Nanobody design against YaaL

The target is YaaL from Salisediminibacterium, possibly a single domain of the protein. The site is a helical surface where hydrophobic side chains lie among charged ones. Every structure and binding outcome here comes from computation, not experiment.

Target sequence: MFSRKGKMRREKDAELIALLDRFKRQADEQDARIHQSVNASPEIERQSKLARAKYYFLLREARHRRTRFQ

Starting nanobody (VHH): QVQLQESGGGLVQAGGSLRLSCAASERISDESVMGWFRQGPGKEREFAAAILLILDRTYYADSVKGRFTISRDNDKNTVYLQMNSLKPDDTAVYYCAAARLGNFIFRPDPKKYDYWGQGTQVTVSS

Numbering runs sequentially along each chain, with no antibody scheme. At the start, the binder's CDR1 meets target Tyr55, Leu59, Arg63 and Arg66. CDR2 lies against target Asp13, Ile17 and the stretch from Leu59 to Arg66, while CDR3 meets target Asp21, Lys24 and Arg25. Each mutant is made from, and compared with, the baseline, meaning the best design so far. All substitutions are in the binder.

1. With L52M+I54V, predicted binding weakens. In CDR2, Met52 rests on target Ile17 as leucine does. The shorter Val54 keeps target Ala62 and the backbone hydrogen bond to Arg66 but no longer reaches Leu59 or Arg63. That lost packing is the likelier cause, and the baseline stands.

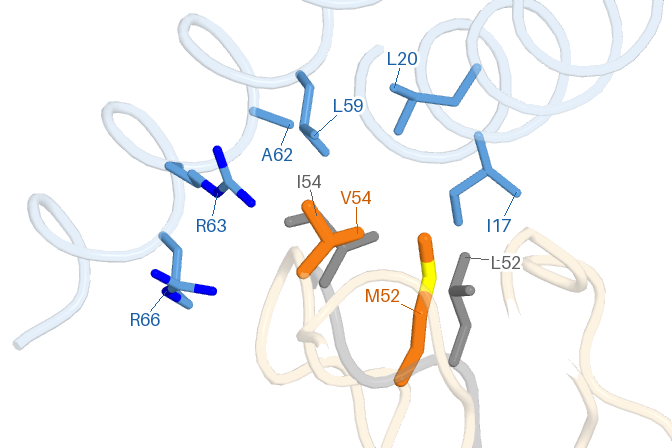
L52M+I54V beside target Ile17, Leu59, Ala62 and Arg63, with old side chains gray, new ones orange and target residues blue. Only one of the repeated predictions is pictured each time, with dashes for its possible hydrogen bonds; the description keeps to bonds found in a majority of the models.

2. The D56N+R57Y mutant is predicted to bind better than the baseline, and replaces it. CDR2 position 56 makes no lasting contact either way. Where Arg57 meets only target Ile17, Tyr57 also covers Arg10, Asp13 and Ala14, and the binder's Thr58 gains a backbone hydrogen bond to target Arg10. A broad, neutral ring probably suits this patch better than a positive charge beside an arginine.

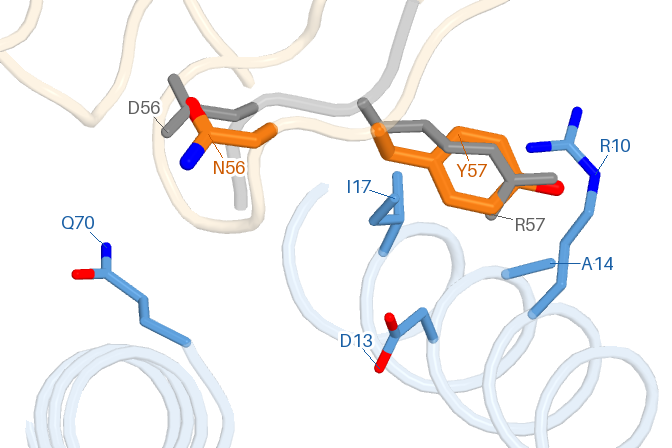
D56N+R57Y with target Arg10, Asp13, Ala14 and Ile17.

3. With L52R+L53I included, the binder is expected to underperform the baseline. Ile53, like leucine, only grazes target Arg66. Arg52 stays on target Ile17 and adds a salt bridge to Asp21, but the binder's Gly102 and Leu101 lose their backbone hydrogen bonds to target Asp21 and Lys24, respectively. The arginine may be competing with CDR3 for the aspartate.

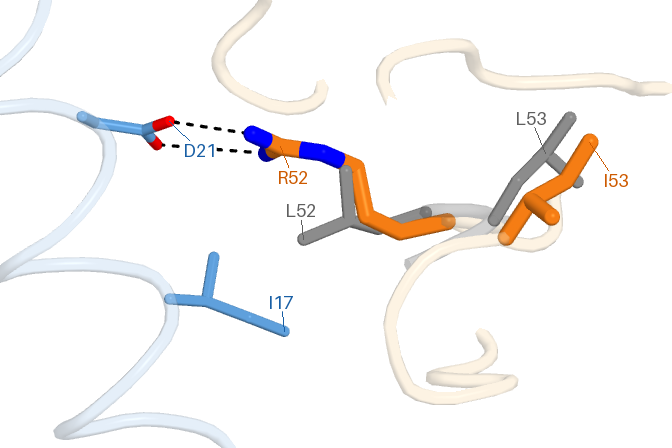
L52R+L53I with target Ile17 and Asp21.

4. With R107F+D109S, predicted binding improves, and both are carried forward. Neither CDR3 position holds a target contact before or after. Nearby, binder Ile105 gains packing on target Ile17 and a backbone hydrogen bond to Asp21, while binder Leu101 stops packing on target Lys24. An indirect effect on loop shape is plausible.

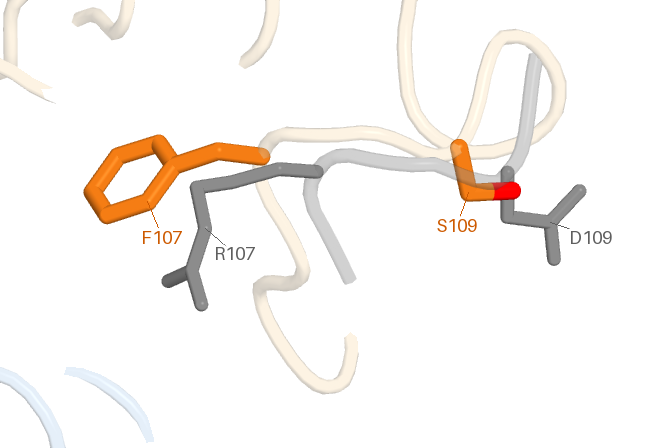
R107F+D109S, with no target residue near enough to draw.

5. The L55K+G102D mutant is predicted to bind far worse than the baseline, and no reliable complex emerges. Binder Leu55 normally nestles against target Leu16, Ile17 and Ala62, a hydrophobic patch unsuited to a charge. Asp102 would put an acid beside target Asp21, which the glycine's backbone bonds to. Either could be responsible.

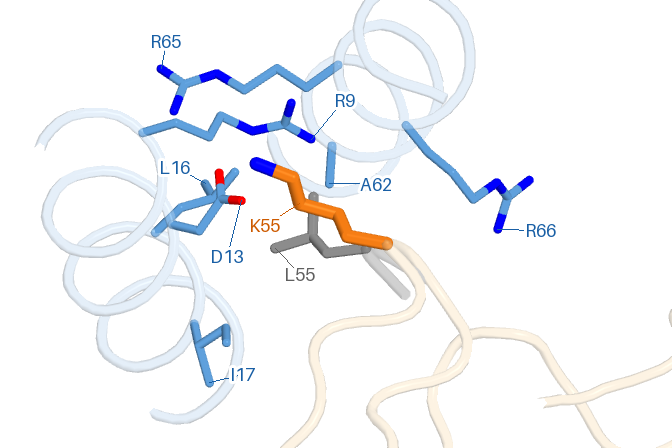
L55K on the baseline's pose, with target Leu16, Ile17 and Ala62.

6. With L52R+I54Y included, the binder is expected to fall far short of the baseline, and its placement becomes uncertain. Arg52 appears in mutant 3 without losing the pose, so suspicion falls on Tyr54. Its ring may be too bulky for the space isoleucine fills among target Leu59, Ala62 and Arg63.

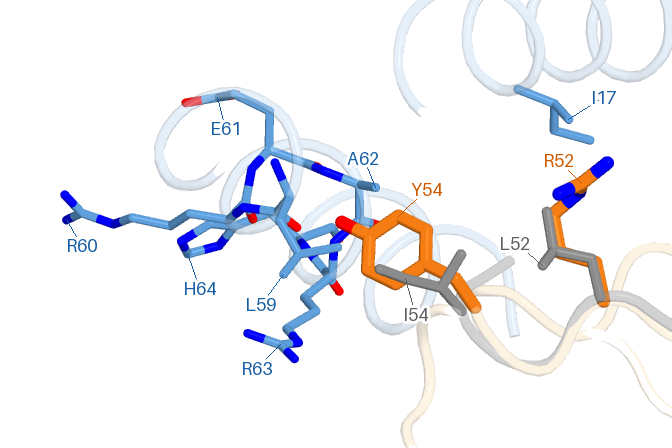
L52R+I54Y on the baseline's pose, with target Ile17, Leu59, Ala62 and Arg63.

7. With S32Y+L52I, predicted binding improves, giving a new baseline. CDR1 position 32 has no persistent contact as serine or tyrosine, and Ile52 keeps leucine's contact with target Ile17. Binder Ile54 now reaches target Leu20, and binder Asp30 and Leu55 pack against target Arg66. The loops may seat more snugly, though neither substitution can be credited alone.

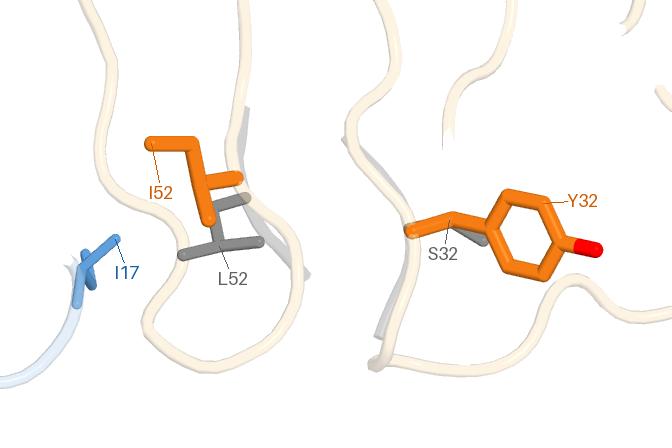
S32Y+L52I with target Ile17.

8. The Y57F+F104W mutant is predicted to bind worse than the baseline. Phe57 covers the same patch but lacks the hydroxyl for the hydrogen bond Tyr57 now makes to target Arg10. In CDR3, Trp104 keeps the backbone bond to target Asp21 but loses phenylalanine's packing on Arg25. Both losses may matter.

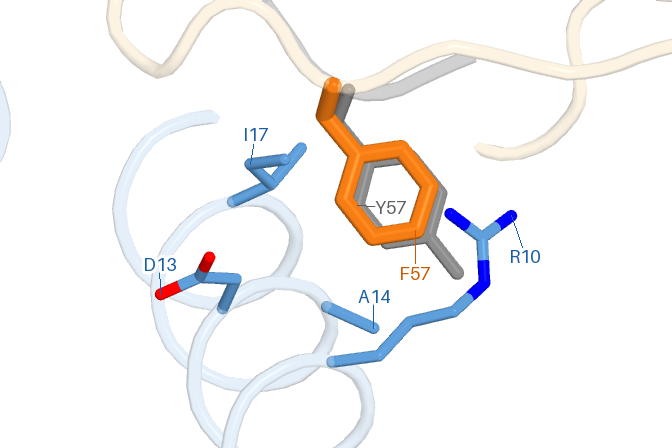
Y57F with target Arg10, Asp13, Ala14 and Ile17.

9. With Y57H+R100K included, the binder is expected to trail the baseline. The smaller His57 gives up the hydrogen bond to target Arg10 and the packing on Asp13. In CDR3, Arg100 only brushes target Lys24 and Lys100 holds no contact, so position 57 is the likelier cause.

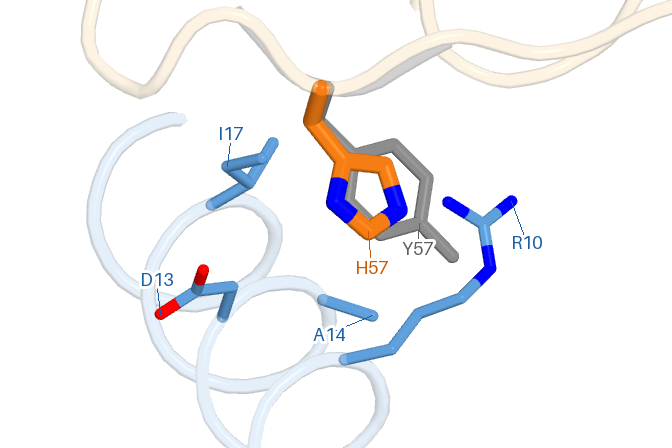
Y57H with target Arg10, Asp13, Ala14 and Ile17.

10. With Y57E+G102A, predicted binding weakens sharply, leaving no dependable pose. Glu57 trades the ring for a negative charge near target Asp13. Ala102 adds a methyl group where the binder's backbone approaches target Asp21, possibly crowding it.

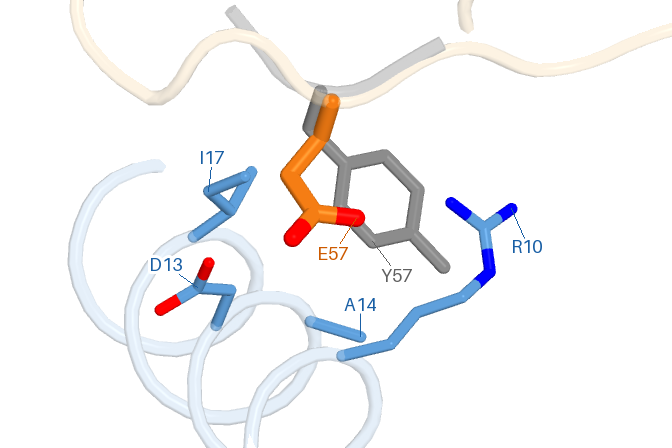
Y57E on the baseline's pose, with target Arg10, Asp13, Ala14 and Ile17.

11. The T58D+L101W mutant is predicted to bind far worse than the baseline. In CDR2, Asp58 preserves the backbone bond to target Arg10. Trp101 keeps leucine's backbone bond to target Lys24, adds packing on Leu20, Asp21, Lys24 and Tyr55, and hydrogen-bonds to that tyrosine. However, binder Asp30 loses its salt bridges to target Arg63 and Arg66. The large ring may gain local contact at the cost of displacing CDR1.

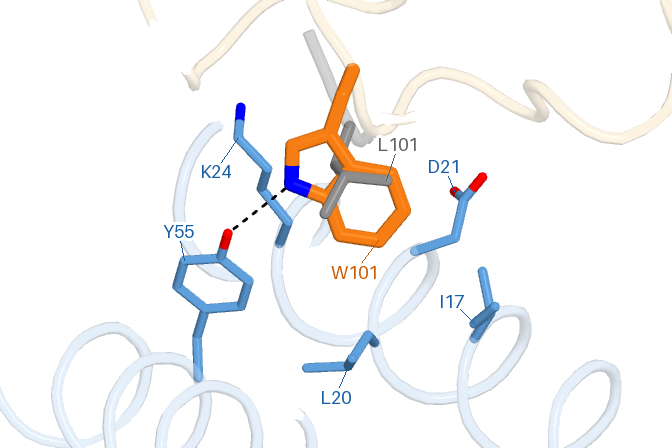
L101W with target Leu20, Asp21, Lys24 and Tyr55.

12. With D30S+G102R included, the binder is expected to lag far behind the baseline, with no trustworthy pose. Ser30 cannot form aspartate's salt bridges to target Arg63 and Arg66. Arg102 might pair with target Asp21, but it brings bulk and positive charge near Lys24 and Arg25.

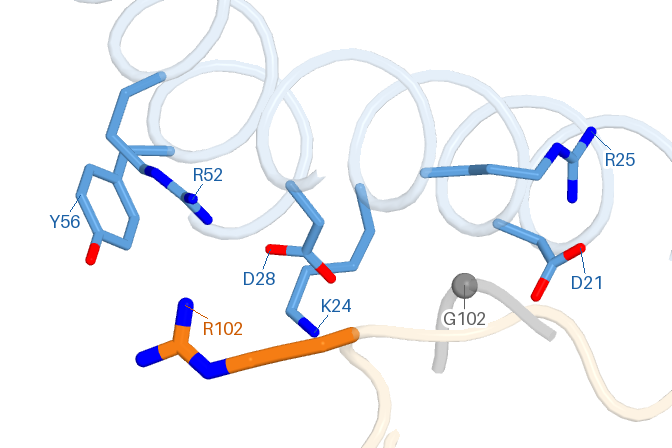
G102R on the baseline's pose, with target Asp21, Lys24 and Arg25.

13. With Y57W+L101T, predicted binding drops steeply, and the binder shifts position. Trp57 leaves target Arg10, Ala14 and Ile17 to lie on Asp13, Leu16, Ala62 and Arg66. Thr101 loses the backbone bond to target Lys24, and binder Asp30 loses its salt bridges. Tryptophan may not fit tyrosine's place.

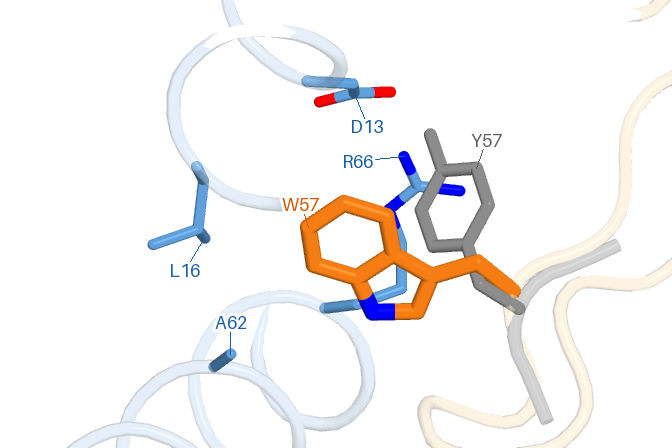
Y57W with target Asp13, Leu16, Ala62 and Arg66, the baseline laid onto the mutant's pose.

14. The Y57A+F104L mutant is predicted to bind far worse than the baseline. Ala57 merely skims target Ile17, and binder Thr58 loses its bond to target Arg10. Leu104 keeps the backbone bond to target Asp21 but not the packing on Arg25. Removing both rings probably leaves too little surface in contact.

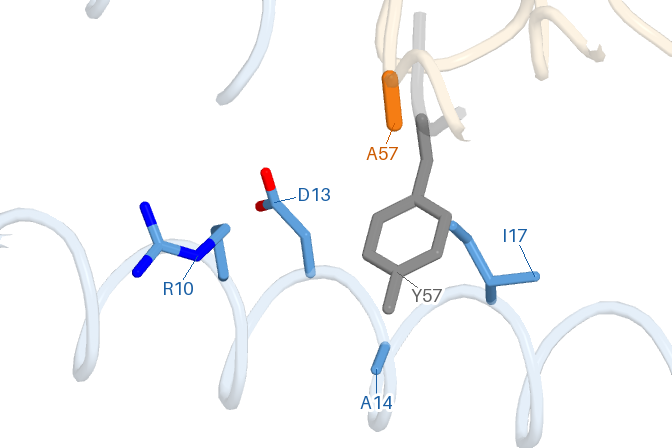
Y57A with target Arg10, Asp13, Ala14 and Ile17.

15. With G102A+F104N included, the binder is expected to do far worse than the baseline, and cannot be placed with confidence. Both positions normally bond to target Asp21 through their backbones. Alanine may distort that arrangement, and Asn104 has no ring to lay on target Arg25.

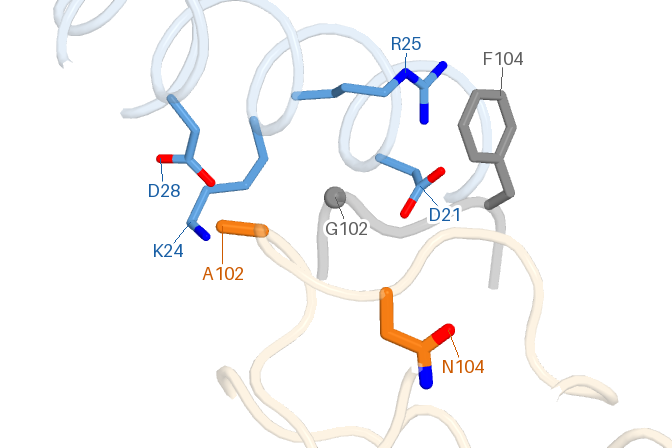
G102A+F104N on the baseline's pose, with target Asp21, Lys24 and Arg25.

16. With Y57L+R100P, predicted binding weakens greatly, and no credible pose remains. Leu57 lacks tyrosine's flat ring and its hydroxyl for target Arg10. Arg100 contributes little contact, but proline restricts the backbone and could bend the adjoining stretch of CDR3.

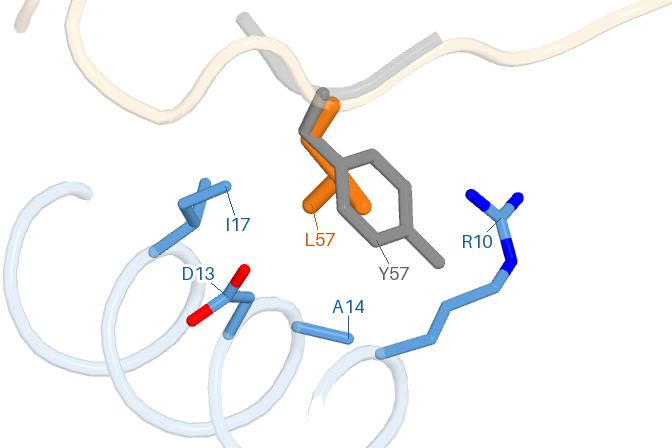
Y57L on the baseline's pose, with target Arg10, Asp13, Ala14 and Ile17.

17. The R100D+G102D mutant is predicted to bind far worse than the baseline, again without a reliable complex. Asp100 could in principle attract target Lys24, but the added acids may repel target Asp21, and Asp102 may crowd the backbone contact glycine makes there.

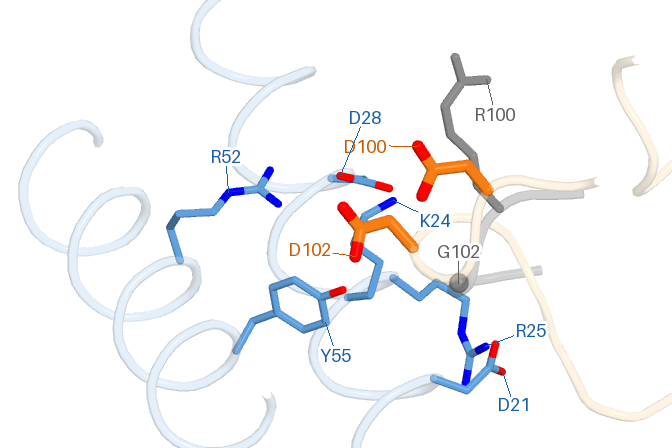
R100D+G102D on the baseline's pose, with target Asp21, Lys24 and Arg25.

The best design is mutant 7, carrying S32Y+L52I+D56N+R57Y+R107F+D109S. It is predicted to bind far better than the starting nanobody, with a confidently modelled interface.

Final sequence: QVQLQESGGGLVQAGGSLRLSCAASERISDEYVMGWFRQGPGKEREFAAAIILILNYTYYADSVKGRFTISRDNDKNTVYLQMNSLKPDDTAVYYCAAARLGNFIFFPSPKKYDYWGQGTQVTVSS

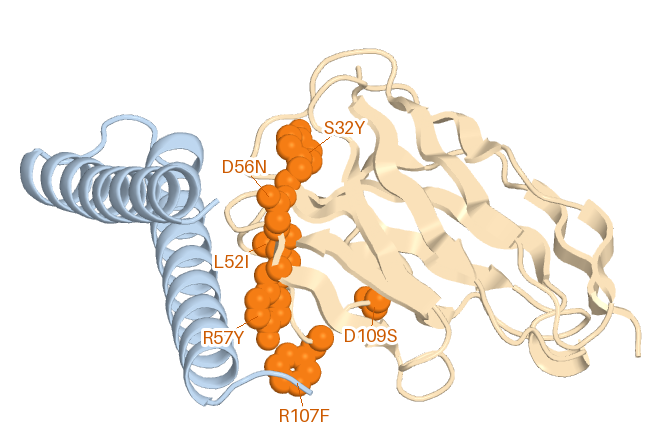
The final complex, with the target pale blue, the binder pale orange and side chains that differ from the start as orange spheres.

In CDR2, the predictions favor medium-sized hydrophobic side chains: Ile52 on target Ile17, Ile54 against target Leu20, Leu59, Ala62 and Arg63, and Leu55 beside target Leu16 and Ile17. At binder position 57 they favor tyrosine, whose ring covers the patch from target Arg10 to Ile17 while also hydrogen-bonding to Arg10. In CDR1, they favor keeping acidic Asp30 paired with target Arg63 and Arg66, alongside Glu31 on target Tyr55.

In CDR3, they favor a backbone presented to target Asp21 and Lys24, with leucine at 101, glycine at 102 and phenylalanine at 104 for target Arg25. Every mutant replacing Gly102 loses its modelled pose, although each also carries another substitution. The predictions argue against positive charge at binder positions 52 and 55, extra bulk at 54 or 101, and new contacts gained at the expense of the Asp30 salt bridges or the CDR3 backbone bonds.